How does a binder grip a surface where long, flexible arginine and lysine side chains are interspersed with hydrophobic patches and exposed backbone? That is the problem posed by this site on an HMG box domain-containing protein from Rhizophagus, and the candidate here is a 94-residue minibinder. All structures and outcomes are computed predictions of the interface, with no experiment behind them.

Target sequence: MNININDINDDVDALNQEIANGPPLFPAPNIIPELITAQFTRRKCSRGKRRINGYGLFKLFIISQTSANSRVAINKVAGDLWNSATPDNKQEYINLCSQIN

Starting binder sequence: MSEKEKIIKVLKEVIEEYDEDEDEAQRGIIAQDFLEAVLLKANTLEEAVKYLQSLLKKAENKEPDPLLNFQEEDYEDQAEVAEEFIKELKKALQ

Folding the sequences together gives this model.
């Protein structure tokens, strides 16, 4: 199974459209901890996650809002949005990590 | 068992160890991302090791990867995940 950048670009475009049509990524929504816990508790450990960083939480929120199954596309989109976010916007997710951790 | 199935078996065991330790949640997230990228880039265990070695070098040098879009917050954990994946895949090659 091989991937090329053109296939990734199509997935990226679809993901950006889903994000634009969904709730805003900033400010951080109050329900992120519940959504993220559901993603991780699909395994047997039901306790909340520890030592997640702000970017990790941001990425999991994007995963929870979309139907995309390509982590490569999610990494491209989330990374670019995180890199363009203001320090204050990043801090919102970092502060939420302190509540979860 | 196909080569891809072997890669999945080996690397999912590492992911499960990360997921069982609540202090390792960030590495578990990174390991899931690495598993998908490995399966897209490699068809054999040897190719998986080579690709992960390139990811390890990028993480150690703080260089971006176009597939994984490394962020500065994650470089240390990315290097550790890559090292662990390489180690377990090399055991499977013996």
């Amino acid at each position: 199974m091989n991937i090329n950048i053109n296939d990734i670009n199509d997935d990226v475009d679809a993901l950006n459209q889903e994000i634009a049509n969904g709730p805003p990524l900033f400010p951080a929504p109050n329900i992120i901890p519940e959504l993220i816990t559901a993603q991780f508790t699909r395994r047997k450990c039901s306790r909340g996650k520890r030592r997640i960083n702000g970017y990790g939480l941001f990425k999991l929120f994007i995963i929870s809002q979309t139907s995309a199954n390509s982590r490569v596309a999610i990494n491209k989109v989330a990374g670019d949005l995180w890199n363009s976010a203001t320090p204050d916007n990043k801090q919102e997710y970092i502060n939420l990590c302190s509540q979860i951790n | 068992m196909s080569e891809k199935e072997k890669i999945i078996k080996v690397l999912k065991e590492v992911i499960e160890e990360y997921d069982e330790d609540e202090d390792e949640a960030q590495r578990g997230i990174i390991a899931q991302d690495f598993l998908e990228a490995v399966l897209l880039k490699a068809n054999t265990l040897e190719e998986a090791v080579k690709y992960l070695q390139s990811l390890l070098k990028k993480a150690e040098n703080k260089e971006p990867d176009p597939l994984l879009n490394f962020q500065e917050e994650d470089y240390e954990d990315q290097a550790e995940v890559a090292e662990e994946f390489i180690k377990e895949l090399k055991k499977a090659l013996q």

In the starting model, acidic residues around the end of binder helix 1 face target R43, R50 and R51. Helix 2 runs across target I52, L60, R71 and V72, while a later loop and helix 4 reach target N53, Y55 and the stretch from N75 to W82. Each mutant is made from the best design so far, the incumbent, and compared with it.

The mutant carrying E36D and D77T scores below the starting design. Binder E36, in helix 2, originally lies against target R71 and hydrogen-bonds to its backbone, while D77, in helix 4, forms a salt bridge with target R51. Aspartate shortens the reach of the former, and threonine removes the charge of the latter. Either could matter, but the mutant cannot be placed reliably on the target.

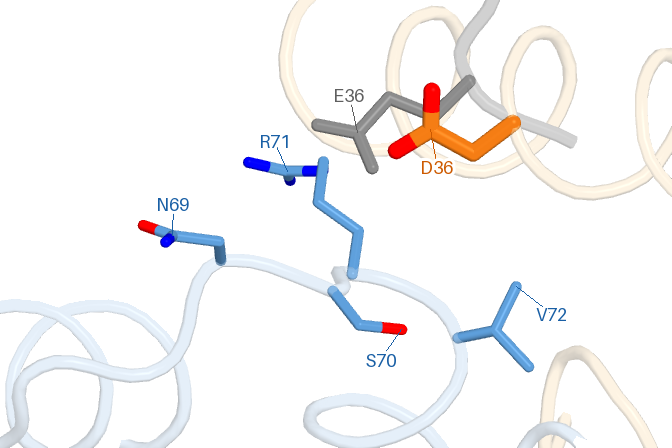
Binder E36D beside target S70, R71 and V72, with the old side chain in gray, the new one in orange and target residues in blue. In every panel, a dashed line is a polar contact in that particular model; only those that persist from model to model count as bonds in the text.

E24D together with Q26N is favored by the calculation, and this mutant becomes the incumbent. In helix 2, Q26 rests on target I52 and N53 and bonds to the N53 backbone; the shorter N26 instead pairs its own backbone with that of target R51. Loop residue 24 goes from no lasting contact to grazing target R47. Nearby, binder D21, E22 and D23 gain contacts with target S46, R51 and C45, respectively, suggesting that the segment settles differently, though neither mutation can be credited alone.

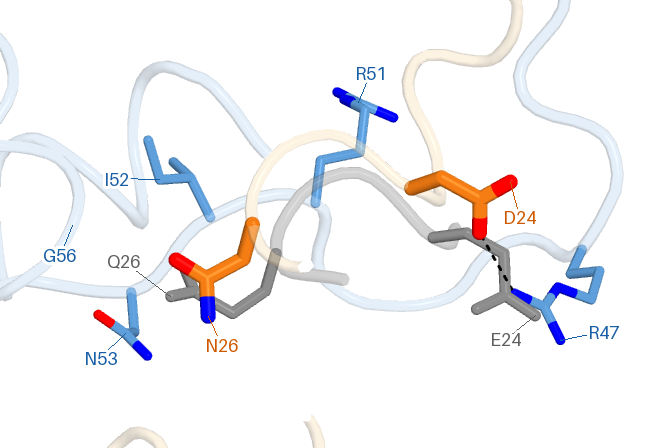
Binder Q26N and E24D with target R47, R51, I52 and N53.

G28T, in helix 2, scores above the incumbent and is carried forward. The glycine has no regular partner, and threonine only brushes target R50. However, binder D19 and D23 now form salt bridges with that arginine, and D19 adds a backbone hydrogen bond, while the contacts just gained by binder residues 21 to 23 disappear. Threonine may act indirectly, by restricting the backbone so that the acids face R50.

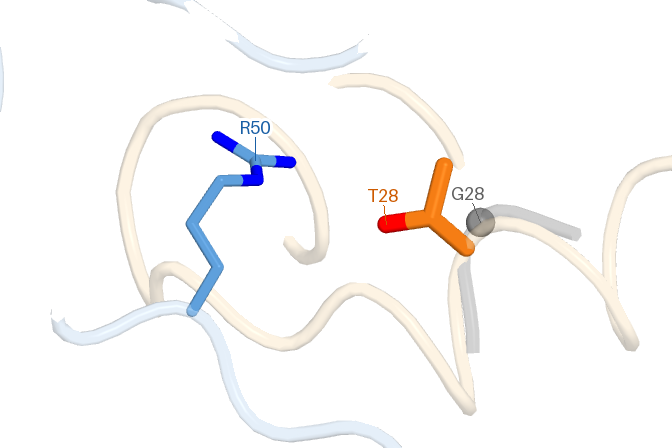
Binder G28T next to target R50.

With E73R, in helix 4, the design scores far below the incumbent. Binder E73 hydrogen-bonds to target W82, leans against it, and makes a backbone hydrogen bond to target N53. The mutant yields no dependable binding geometry. Arginine cannot accept a hydrogen bond from the indole NH, and it brings positive charge to a basic surface, both plausible reasons for the drop.

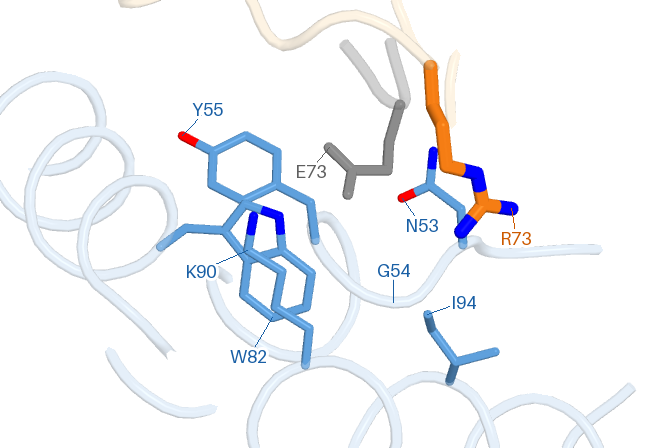
Binder E73R among target N53, Y55, W82 and K90.

The pair A25P and L67Y is strongly disfavored. Binder A25, in helix 2, sits against target I52 and shares a main-chain hydrogen bond with target R51; loop residue L67 only skims target I3, V72 and N75. Proline has no amide hydrogen and could disrupt the backbone pairing. The mutant's placement is too uncertain to confirm this, and the bulkier tyrosine may contribute.

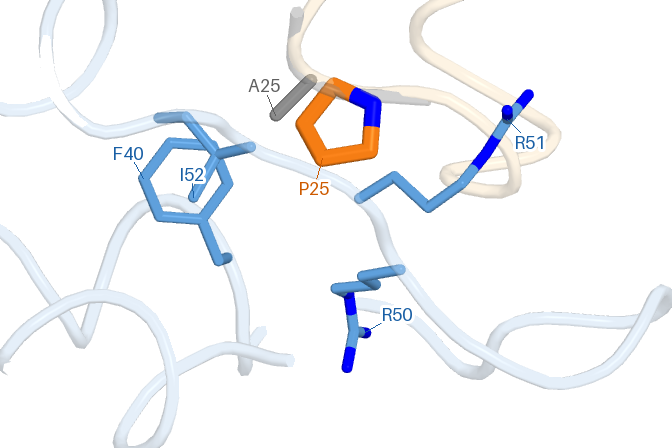
Binder A25P near target F40, R50, R51 and I52.

The loop mutation N69Y scores far below the incumbent. Binder N69 hydrogen-bonds to target D80 and to the backbone of target N75 and K76, fitting closely over G79. Tyrosine still touches target N75 and K76 and bonds to the latter, but the original network is gone, as are the distant salt bridges to target R50. A new bond from binder Q71 to target N83 does not compensate. A compact amide seems better matched to this helix surface than a large ring.

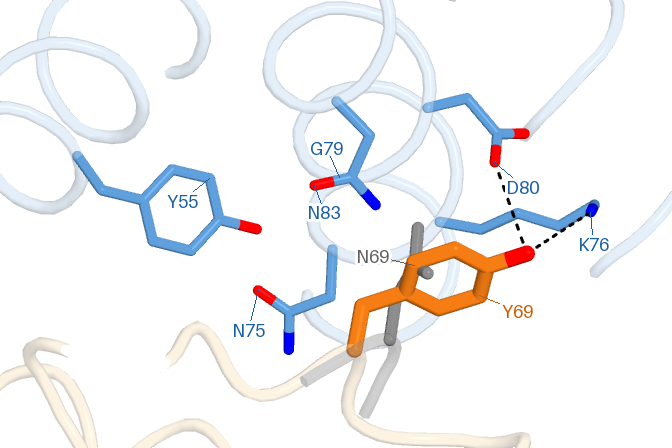
Binder N69Y against target N75, K76, G79 and D80.

Combining D21E with A25L is favored, and both mutations are kept. Binder L25 preserves alanine's backbone bond to target R51 and its contact with I52, and extends to target F40, R50 and L60. In helix 1, residue 21 goes from no persistent contact to a light touch on target R47. Better filling of a hydrophobic patch is the likeliest explanation, although leucine is not tested alone.

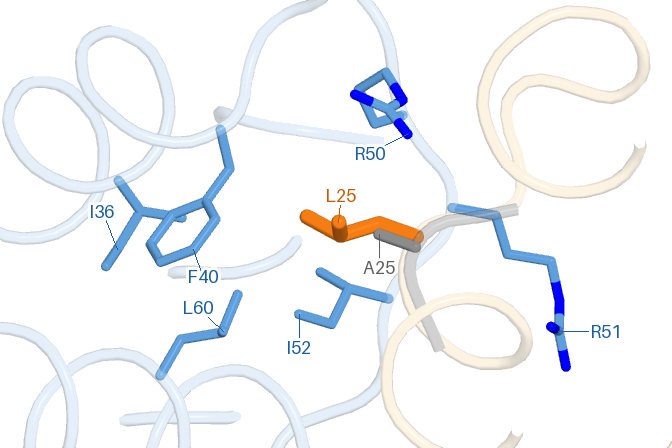
Binder A25L with target F40, R50, I52 and L60.

L25F with L67E is heavily disfavored by the calculation. Binder F25 retains the backbone bond and the contacts with target F40 and I52, but exchanges target R50 and L60 for I100. Binder L67, which in this incumbent nestles against target I3 and V72, becomes a glutamate that hardly reaches V72 and N75. The rigid ring may fit less well than leucine, the charge may suit a nonpolar patch poorly, or both.

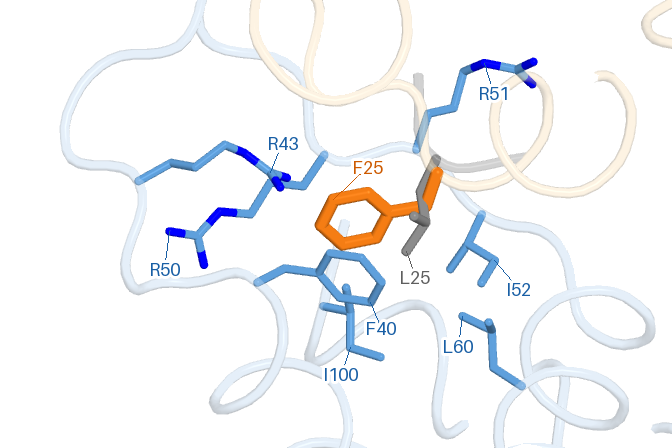
Binder L25F among target F40, I52, L60 and I100.

The L40S and D74T mutant scores far below the incumbent. In helix 2, serine still touches target I3, although it offers less nonpolar surface than leucine. In helix 4, threonine contacts target Y55 but gives up aspartate's hydrogen bond to target N53. Binder N26 also loses a bond that it makes to the N53 backbone in the incumbent, so poorer anchoring around that residue may be part of the cost.

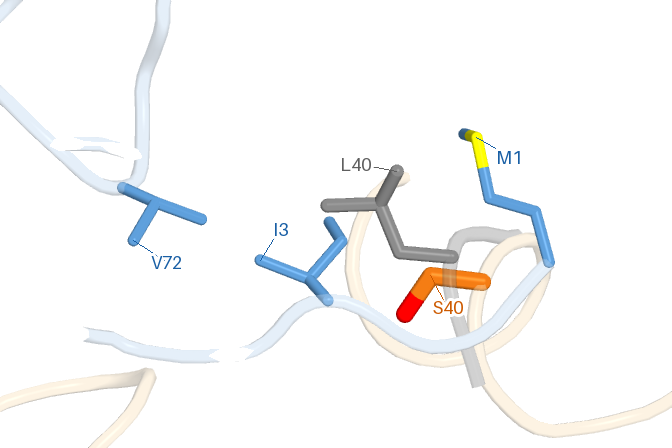
Binder L40S beside target M1, I3 and V72.

Together, E36Q and E73L are strongly disfavored. The incumbent uses E36 to engage target R71 and its backbone, and E73 to engage target N53, Y55 and W82. Glutamine keeps the length of glutamate without its charge, and leucine has no polar side-chain group at all. Losing these carboxylates probably matters on so basic a site, but no trustworthy complex emerges to show how.

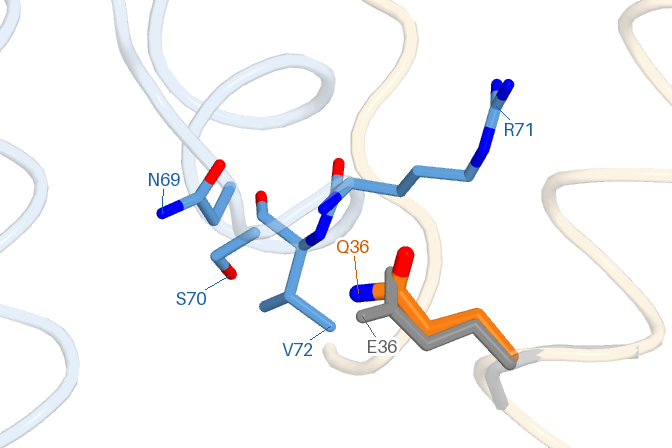
Binder E36Q, overlaid on the incumbent's pose, with target S70, R71 and V72.

D19E paired with E73F scores far below the incumbent. In helix 1, binder D19 touches target R42 and holds R50 through a salt bridge and a backbone bond, whereas E19 finds no stable partner. Binder F73 rests on target N53 and Y55 but loses the hydrogen bonds to N53 and W82, and binder N69 lets go of target D80. Extra packing along helix 2 apparently cannot offset these polar losses.

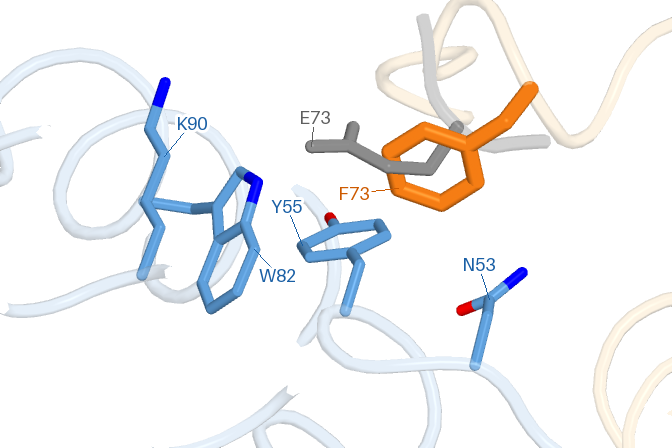
Binder E73F near target N53, Y55, W82 and K90.

On its own, the loop mutation L68F is disfavored. Phenylalanine makes fuller contact with target N75 than the glancing leucine does. Meanwhile, binder N69 shifts its packing from target N75 to G79, binder Q71 leaves G79, and binder E73 leaves target Y55. The ring seems to gain its contact at the expense of its neighbors.

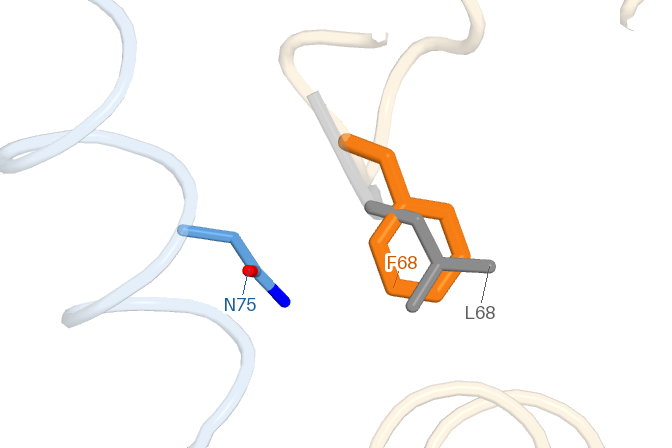
Binder L68F next to target N75.

The mutant with D19E and D33T scores above the incumbent and replaces it. Binder E19 again gives up the contacts with target R42 and R50. In helix 2, T33 sheds aspartate's salt bridges to target K59 and R71, but stays against R71 and adds V72 and N75. Binder I29 gains contact with target K59, and E36 gains a hydrogen bond to target S70. A closer seating of helix 2 may outweigh the lost salt bridges, which often contribute little when exposed to water. The presence of D19E here also suggests that E73F is the main liability in the earlier pairing.

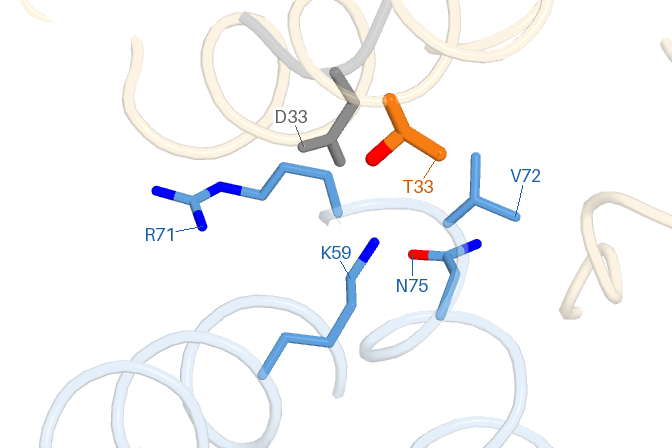
Binder D33T with target K59, R71, V72 and N75.

E20A plus E73L scores below the new incumbent. Alanine in helix 1 removes only a faint contact with target R43. Binder L73 keeps the backbone bond to target N53 and lies against N53, G54 and I94, but abandons Y55 and W82. Binder D23 also loses its main-chain bond to target R51. The new packing appears to be an incomplete substitute for glutamate's bond to the tryptophan.

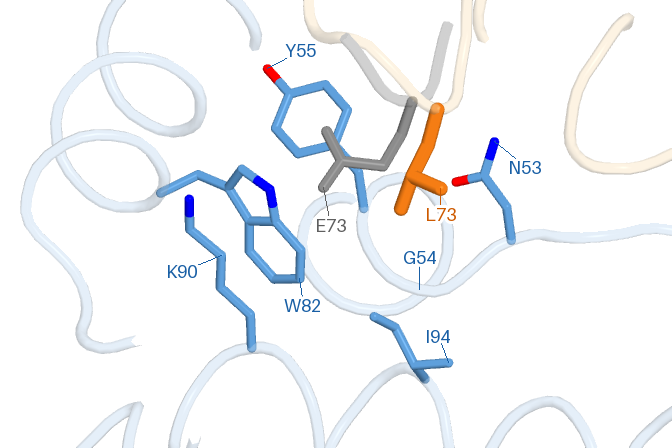
Binder E73L among target N53, G54, Y55, W82 and I94.

D23Y combined with E36K is disfavored by a wide margin. Binder loop residue D23 contacts target R42, forms a salt bridge with R50 and pairs with the R51 backbone; tyrosine sustains none of this. Binder E36 bonds to target S70 and the R71 backbone while touching I3 and V72, whereas lysine merely grazes V72. Binder L25 and N26 lose their backbone bonds to target R51 as well. Both mutations make the binder less negative, and either could unsettle helix 2.

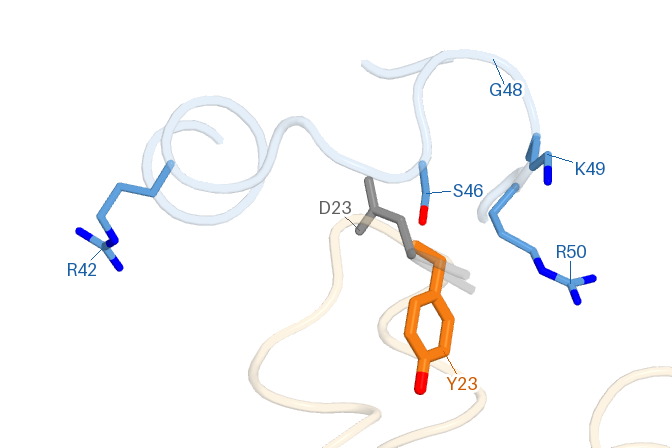
Binder D23Y beside target R42, S46, K49 and R50.

A mutant bearing E36K and E73L scores far below the incumbent. It removes the carboxylate facing target S70 and R71 along with the one facing target W82, and the calculation finds no convincing arrangement of the complex. Because E73L costs less when paired with E20A on this same incumbent, the charge reversal at binder position 36 probably adds substantial harm.

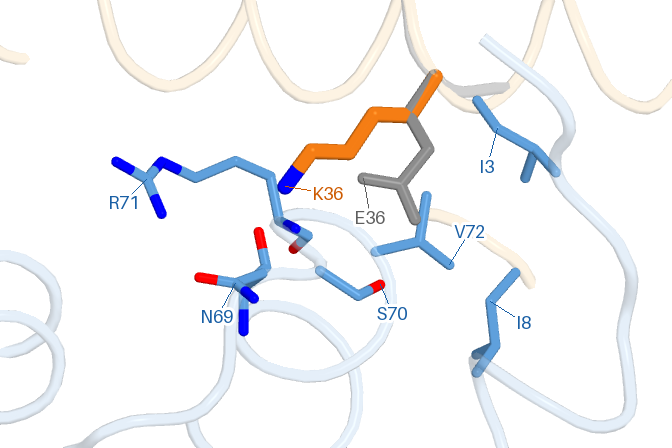
Binder E36K, superimposed on the incumbent's pose, with target I3, S70, R71 and V72.

D23Q with L68F is strongly disfavored. Binder Q23 keeps the backbone pairing with target R51 and touches C45, but loses the R42 contact and the R50 salt bridge. Binder L68 makes a backbone hydrogen bond to target N75 in this incumbent, and F68 reduces that to a marginal touch. The lost charge is a plausible cause, though L68F, already disfavored alone, may share the blame.

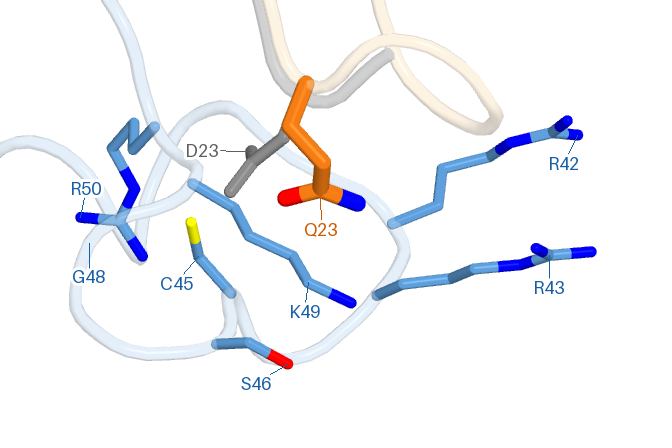
Binder D23Q near target R42, C45 and R50.

The best design overall carries D19E, D21E, E24D, A25L, Q26N, G28T and D33T. It scores far above the starting design, and its interface is predicted with confidence.

Final binder sequence: MSEKEKIIKVLKEVIEEYEEEEDDLNRTIIAQTFLEAVLLKANTLEEAVKYLQSLLKKAENKEPDPLLNFQEEDYEDQAEVAEEFIKELKKALQ

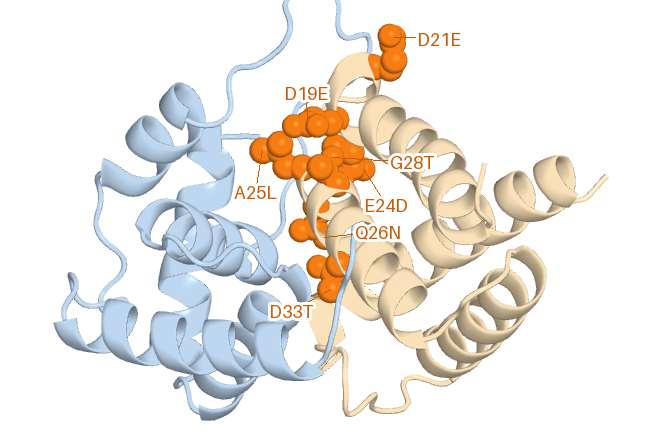
The whole final complex, with the target in pale blue, the binder in pale orange and side chains that differ from the start as orange spheres.

The predictions favor a binder that pairs its backbone with target R51 through positions 23, 25 and 26, with acids nearby: binder D23 for target R50, and binder D24 and D77 for target R51. They favor leucine at 25 over the target's I52 and L60 patch, alongside asparagine at 26 and threonine at 28. Farther along helix 2, the preferred design has a small, neutral threonine at 33, a full-length glutamate at 36 for target S70 and the R71 backbone, and leucine at 40 for target I3. Beyond that helix, it keeps leucines at 67 and 68, a compact amide at 69 for target K76 and D80, glutamate at 73 for target W82, and aspartate at 74 for target N53 and K59.

Single mutations give the clearest warnings: avoid arginine at binder position 73 and aromatic rings at 68 and 69. Paired mutations argue more tentatively against proline or phenylalanine at 25, hydrophobic residues at 73, and replacing D23 or E36. Salt bridges at 19 and 33 can be given up, so the calculation appears to reward acids most where they also sit within a hydrogen-bond network, supported by closely fitting aliphatic side chains.